The target is a bacterial protein of the mechanosensitive ion channel family, possibly a single domain of it.

Target sequence: MNPKYGHEVAQAMEDRTEQRDAVIRKAVEETLHPAKIREVRVRESEDHYGDPIYRVDIVLGRDDEKLDTQKAINLWDAVMESLEREGFEVRFPIFTFMTPSEAENEAA

Its site spans a helical face bearing Thr69, Ile73 and Trp76, a strand containing Ile94 and Phe95, and loops carrying Tyr49 and Phe92, with many acidic residues nearby. The binder is a helical miniprotein of 78 residues.

Starting sequence: RPFFSEEQVAELAENMRNFSLEQLLFIFANAYETGQEPLLALVAAALEERGIDPEELGEQVVPRARSRFRERLEARRQ

In silico complex, binder last:
């Protein structure tokens, strides 16, 4: 394999992953509006039994940010529908909410 | 670390009977996979009220939650 072509494929995969993460972030932000979102972290993972999931960590804008649970229950549909619409692999998302302080303390 | 805070779990409890079966399955899967036992117990009780044995969901809850989404997707393509 030509090393130049291998590098270009790796770069395109990284760009696609960044686009996927941006799609998820936008769906989360729109669903939770007006709650402020600092960061959305996406990891490919598996559930306890090996089924593919996305782990989606949502870092809120501040430690006292209020979440509307009636909006939050729409997150799964919003994320999966956005992934399907934009042509990305659809996996069930597992969400975790974090304050900025919690996210900072997890950094090692 | 928790999916919902204790305050949010209490808020969900007040509204649990208004959620669709699909929403209950999604919340169950998330609570199960994040180990949030108080929320898991709450949703399990709501599922039982609707005739669904949460012990039978067990290891298949994520595939079942995703299956509901796929059924909706296929219906839209029809």
């Amino acid at each position: 394999m030509n090393p130049k072509y291998g590098h270009e494929v790796a770069q395109a995969m990284e760009d696609r992953t960044e686009q996927r993460d941006a799609v998820i972030r936008k769906a989360v932000e729109e669903t939770l509006h007006p709650a402020k979102i600092r960061e959305v972290r996406v990891r490919e993972s598996e559930d306890h039994y090996g089924d593919p999931i996305y782990r989606v960590d949502i870092v809120l804008g501040r430690d006292d940010e209020k979440l509307d649970t009636q909006k939050a229950i729409n997150l799964w549909d919003a994320v999966m529908e956005s992934l399907e619409r934009e042509g990305f692999e659809v996996r069930f998302p597992i969400f975790t909410f974090m304050t900025p302080s919690e996210a900072e303390n997890e950094a090692a | 670390r928790p999916f919902f805070s204790e305050e949010q779990v209490a808020e969900l409890a007040e509204n649990m009977r208004n959620f669709s079966l699909e929403q209950l399955l999604f919340i169950f899967a998330n609570a199960y996979e994040t180990g949030q036992e108080p929320l898991l117990a709450l949703v399990a009780a709501a599922l039982e009220e609707r005739g669904i044995d949460p012990e039978e969901l067990g290891e298949q809850v994520v595939p079942r939650a995703r299956s509901r989404f796929r059924e909706r997707l296929e219906a839209r393509r029809q």

All structures and binding outcomes here are computed predictions, not measurements. Each round makes a replacement in the binder and compares it with the reference, the best design so far.

Round 1. Is binding predicted to be tighter or looser after Glu59→Leu?

Result: Neither, really. On binder helix 4, Glu59 rests against target Tyr49. Leucine keeps that contact and adds a backbone hydrogen bond, but binder Tyr32 loses its hold on the same tyrosine. These changes may cancel, and the starting design remains the reference.

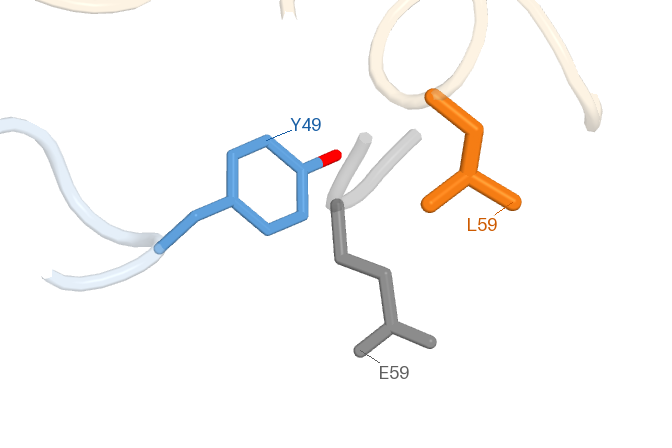
Glu59→Leu beside target Tyr49, with the old binder overlaid on the new pose, the old side chain gray, the new one orange and the target's residues blue. Here and below, any dashes link polar atoms that lie close in one sampled model; the description keeps to bonds found in a majority of the models.

Round 2. Should Phe26→Asp be labelled a gain, a loss or neutral for modelled binding?

Result: Neutral. Phe26, on binder helix 2, lies against target Trp76, Met80 and Phe92. Aspartate loses Met80 and brings a like charge near target Asp77. New contacts elsewhere may compensate: binder Arg1 forms a salt bridge with target Glu106, and binder Asn15 meets target Gln70. The replacement is not kept.

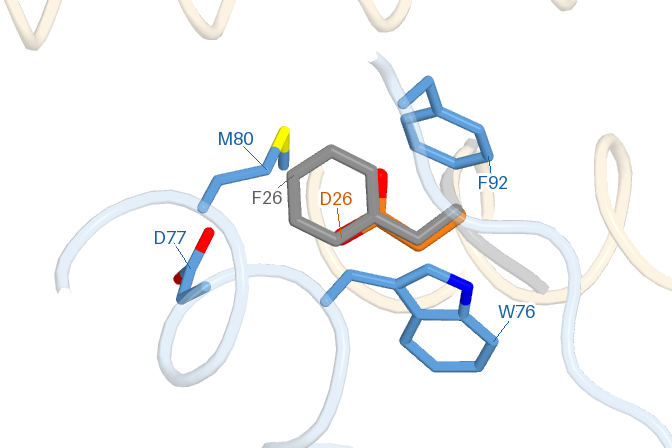
Phe26→Asp among target Trp76, Asp77, Met80 and Phe92.

Round 3. Would you expect Asn30→Tyr to help the binder engage the target?

Result: No, it is predicted to hinder engagement greatly. Asn30, on binder helix 2, hydrogen-bonds to target Trp76 and the backbone of target Phe95. Tyrosine preserves the packing against target Trp76 and Ile94 but makes neither bond. A short amide probably reaches these polar partners in a way that a long, rigid ring cannot. Asn30 stays.

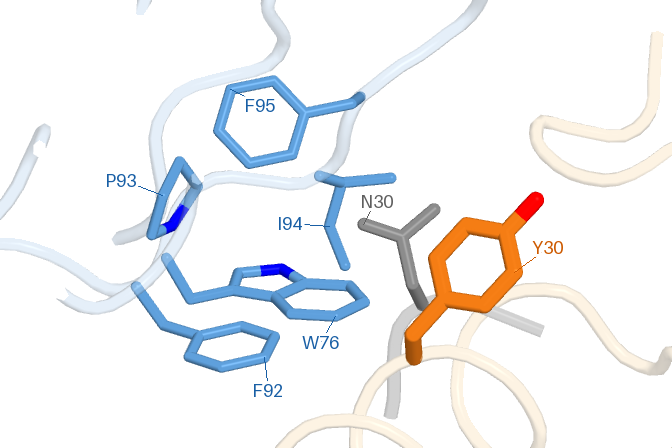
Asn30→Tyr with target Trp76, Phe92, Ile94 and Phe95.

Round 4. Tighter or looser predicted binding after Phe69→Leu?

Result: About the same. From binder helix 4, Phe69 touches target Met80, Glu81 and Val90, whereas the smaller leucine reaches only Met80. That hydrophobic contact may be enough here, since the ring's wider reach seems to add little. The reference is unchanged.

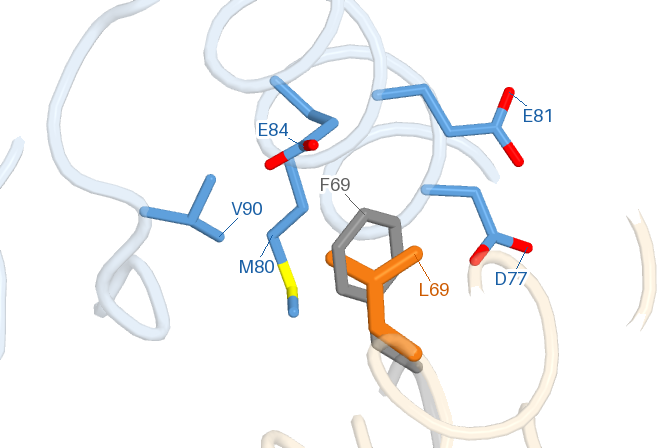
Phe69→Leu facing target Met80, Glu81 and Val90.

Round 5. Is Arg72→Lys a gain, a loss or neutral for computed binding?

Result: Neutral. Either side chain, extending from binder helix 4, forms a salt bridge with target Asp77, which suggests that this pairing accepts either kind of positive group. Binder Glu33 loses its bridge to target Arg55 at no evident net cost. Arginine is retained.

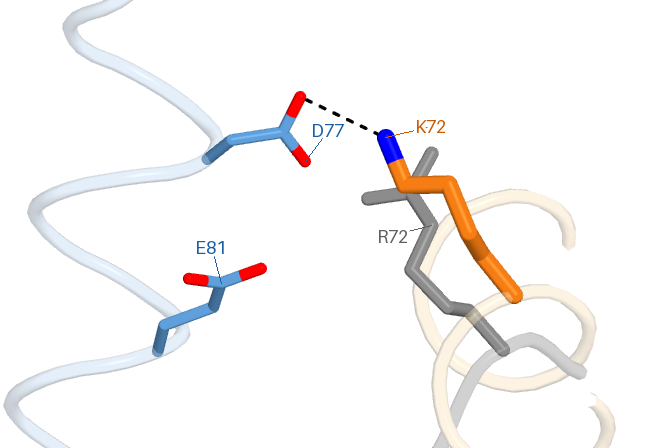
Arg72→Lys near target Asp77 and Glu81.

Round 6. Would you expect Val62→Tyr to improve engagement?

Result: No, modelled engagement seems unaffected. Val62 on binder helix 4 contacts target Asp47, Ile53 and Phe92. Tyrosine trades Ile53 and Phe92 for target Tyr49 and hydrogen-bonds to Asp47, which also gains a salt bridge from binder Arg66. However, binder Tyr32 lets go of Tyr49, so the interface appears rearranged without net benefit. Valine stays.

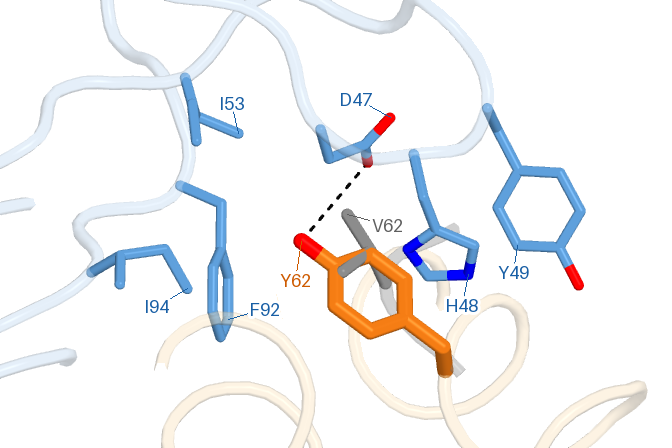
Val62→Tyr near target Asp47, Tyr49, Ile53 and Phe92, with the old binder overlaid on the new pose.

Round 7. Does Glu22→Phe make predicted binding tighter or looser?

Result: Looser. Glu22 on binder helix 2 sits near target Asp77, so removing its charge might look helpful. Yet phenylalanine only grazes Asp77, perhaps leaving a hydrophobic ring without a suitable partner. Binder Gln8 even gains a hydrogen bond to the backbone of target Leu67, so the contacts do not readily explain the decline. The replacement is dropped.

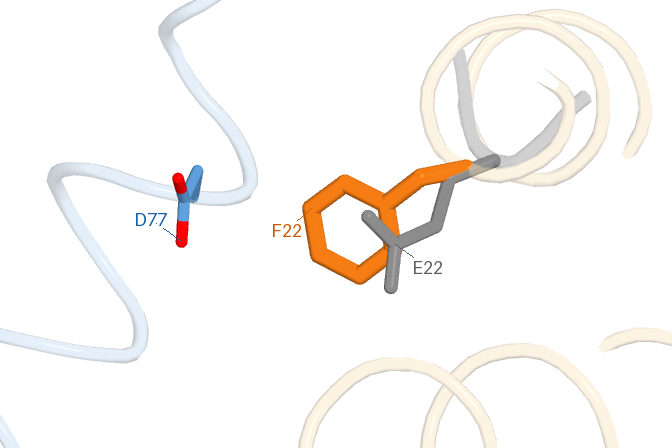
Glu22→Phe beside target Asp77.

Round 8. Gain, loss or neutral: how would you label Glu11→Leu for predicted binding?

Result: Neutral. Glu11 on binder helix 1 leans on target Thr69 and hydrogen-bonds to it, while leucine hardly reaches it. Either that bond matters little, or a new salt bridge between binder Arg72 and target Glu81 makes up for it. The reference stands.

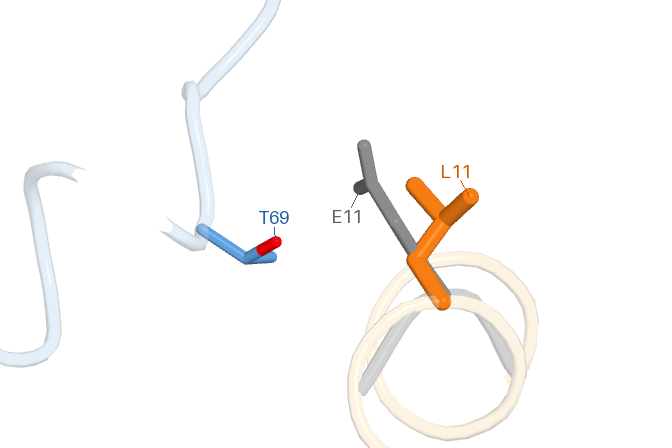
Glu11→Leu next to target Thr69.

Round 9. Should Ala29→Ile help this binder engage its target?

Result: No, it is expected to hinder engagement. Both side chains touch target Phe92 from binder helix 2. With isoleucine, however, binder Phe26, Glu59 and Val62 lose contact with target Met80, Tyr49 and Phe92, respectively. The branched side chain may shift the fit in a way that new contacts, such as a hydrogen bond from binder Gln23 to target Asn74, cannot repay. Alanine is kept.

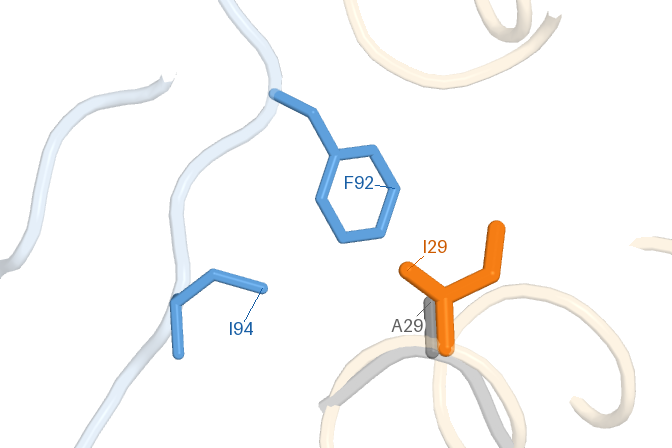
Ala29→Ile with target Phe92 and Ile94.

Round 10. Tighter or looser modelled binding after Pro63→Arg?

Result: Tighter. Pro63 on binder helix 4 touches target Asp51, whereas arginine lies against target Tyr49. Binder Asn15 and Gln23 now reach target Gln70 and Ile73, and the like-charge approaches of binder Glu22 and Glu33 to target Asp77 and Asp47 disappear, although binder Phe26 leaves target Met80. Removing proline may relax the helix, and a positive charge may suit this acidic region even without a salt bridge. This design becomes the reference.

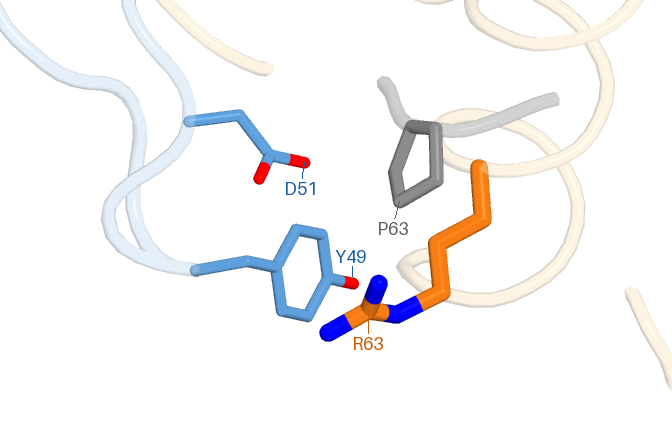
Pro63→Arg near target Tyr49 and Asp51, with the old binder overlaid on the new pose.

Round 11. Does Tyr32→Thr count as a gain, a loss or neutral for predicted binding?

Result: A loss. In the current reference, Tyr32 on binder helix 2 only brushes target His48, as does threonine, so direct contacts offer little explanation. The effect may be indirect: binder Gln23 and Ile27 come away from target Ile73, and binder Glu33 again meets the like charge of target Asp47. Tyrosine stays.

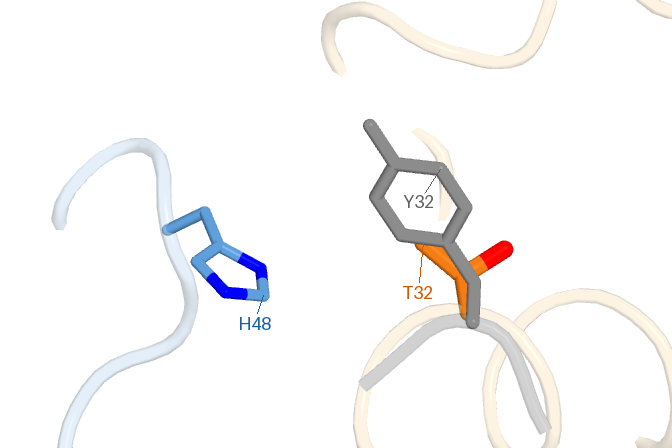
Tyr32→Thr beside target His48.

Round 12. Would you expect Arg63→Trp to aid engagement?

Result: No, the prediction is weaker engagement. Arginine's contact with target Tyr49 gives way to a glancing touch on target Asp51. Binder Asn15 also loses target Gln70, and binder Gln23 and Ile27 lose target Ile73. A bulky, uncharged ring on helix 4 apparently does not support the same fit, so the reference keeps Arg63.

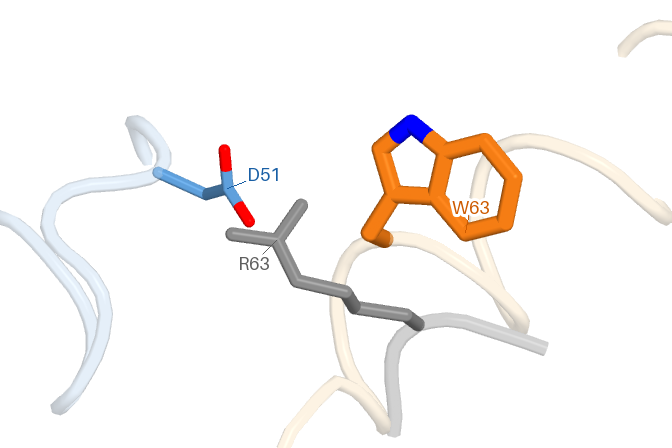
Arg63→Trp near target Asp51, with the old binder overlaid on the new pose.

Round 13. Is computed binding tighter or looser with Arg63→Tyr?

Result: Looser. Like tryptophan, tyrosine gives up target Tyr49 and scarcely meets target Asp51. The contacts of binder Asn15 and Gln23 fall away, and binder Glu33 returns to its like-charge encounter with target Asp47. Together, these rounds suggest that arginine offers more than the absence of proline, perhaps its charge or flexibility. It is retained.

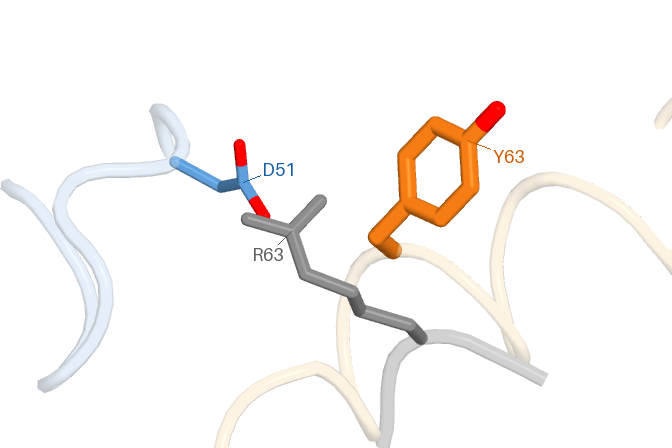
Arg63→Tyr near target Asp51, with the old binder overlaid on the new pose.

Round 14. Would you label Arg68→Ala a gain, a loss or neutral for modelled binding?

Result: A gain. Neither side chain at this position on binder helix 4 makes lasting contact with the target, so the contacts do not explain the improvement. Alanine favors helices and might steady this one, but that is conjecture. The new reference carries both Arg63 and Ala68.

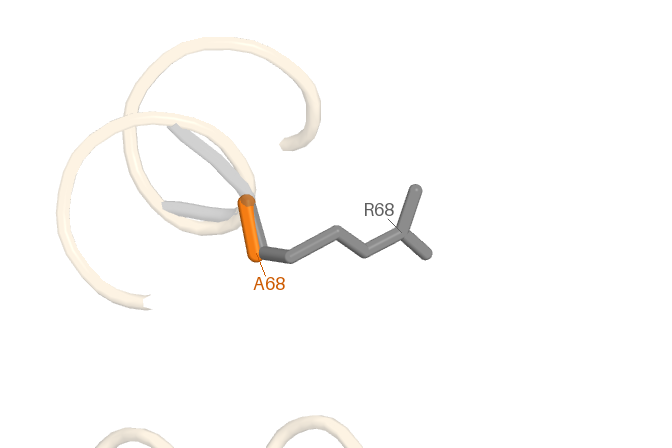
Arg68→Ala, with no target residue close enough to be drawn.

Round 15. Is Gln23→Met likely to help the binder engage?

Result: No, predicted engagement hardly changes. Gln23 on binder helix 2 contacts target Ile73. Methionine suits that hydrophobic neighbor and also reaches target Trp76, but binder Ile27 loses Ile73, which may offset the extra packing. The replacement is not carried forward.

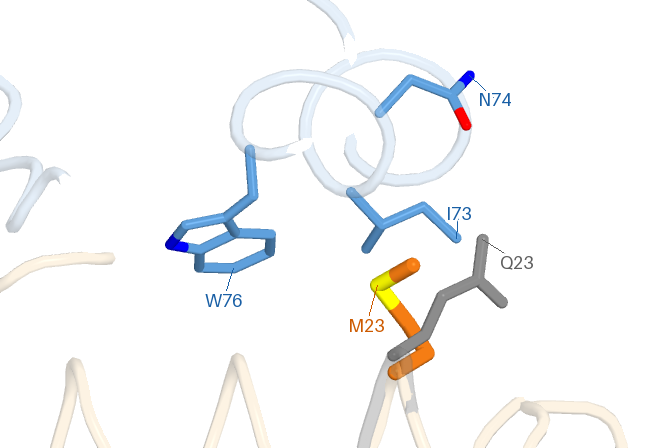
Gln23→Met among target Ile73, Asn74 and Trp76.

Round 16. Tighter or looser predicted binding after Phe19→Leu?

Result: Neither, really. Phe19, in the loop before binder helix 2, rests on target Ile73, and so does leucine. Although binder Ile27 again loses Ile73, an aliphatic side chain seems to serve about as well as an aromatic one here. The reference keeps phenylalanine.

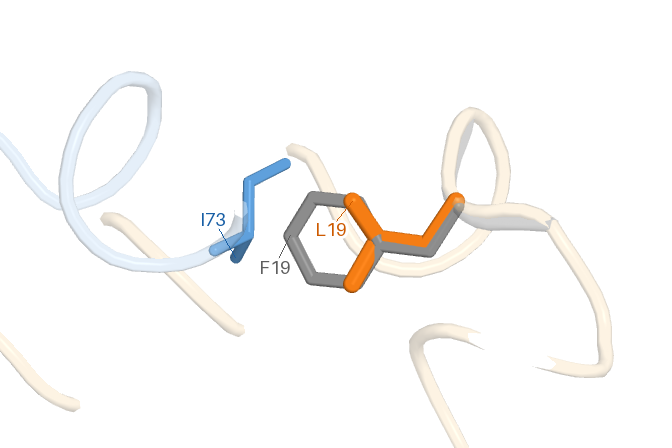
Phe19→Leu beside target Ile73.

Round 17. Is Asn30→Leu a gain, a loss or neutral for predicted binding?

Result: A large loss. In the reference, binder Asn30 sits against target Trp76 and Ile94 and hydrogen-bonds to the backbone of target Phe95. Leucine touches Trp76 and Phe95, but its side chain cannot make that bond, and binder Tyr32 also loses its bond to target Tyr49. Since leucine is close to asparagine in size and tyrosine also fares badly, the missing bond to the target backbone is the likeliest shared cause. Asn30 stays.

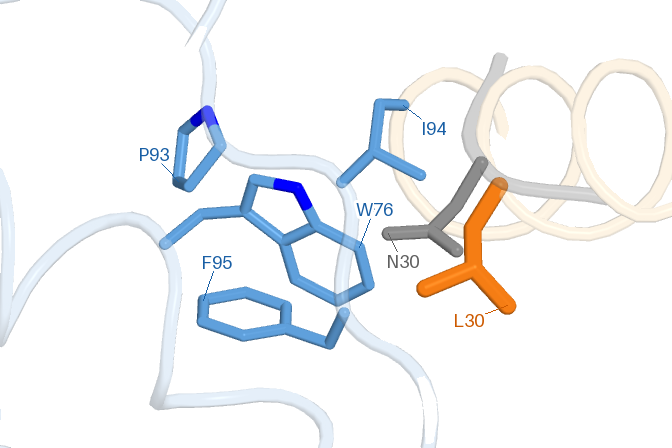
Asn30→Leu with target Trp76, Pro93, Ile94 and Phe95.

The best design overall is Pro63→Arg/Arg68→Ala. It is predicted to bind far better than the starting design, and its interface is modelled with confidence.

Final sequence: RPFFSEEQVAELAENMRNFSLEQLLFIFANAYETGQEPLLALVAAALEERGIDPEELGEQVVRRARSAFRERLEARRQ

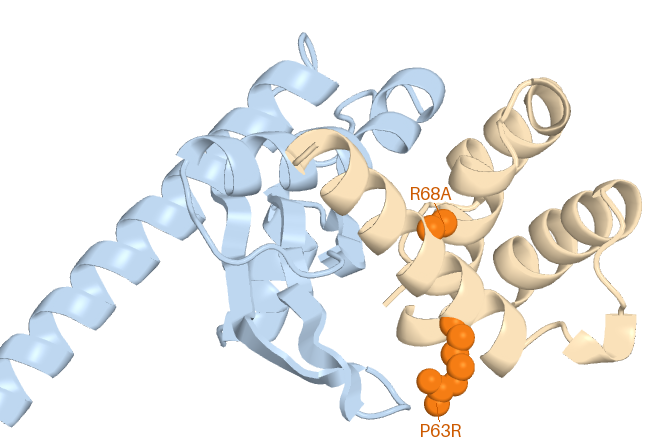
The whole final complex, with the target pale blue, the binder pale orange and the side chains changed by Pro63→Arg/Arg68→Ala as orange spheres.

Above all, the predictions favor a binder with asparagine at position 30, bonded to the backbone of target Phe95. Nearby on helix 2, they prefer a small alanine to isoleucine at 29, tyrosine to threonine at 32, and glutamate to phenylalanine at 22. On helix 4, they favor arginine at 63 and alanine at 68, possibly for indirect reasons, since neither holds a steady target contact in the final model.

Around this center, binder Phe3, Phe4, Phe19, Phe26, Ile27 and Phe69 cover the target's hydrophobic surface, while binder Arg1, Arg66, Arg72, Arg76 and Arg77 pair with its acidic residues. There is some latitude: leucine is tolerated at binder position 19 or 69, lysine at 72, and even aspartate at 26. The choices to avoid in the binder are side chains that give up the hydrogen bond at 30, extra bulk at 29, and proline or large aromatic rings at 63.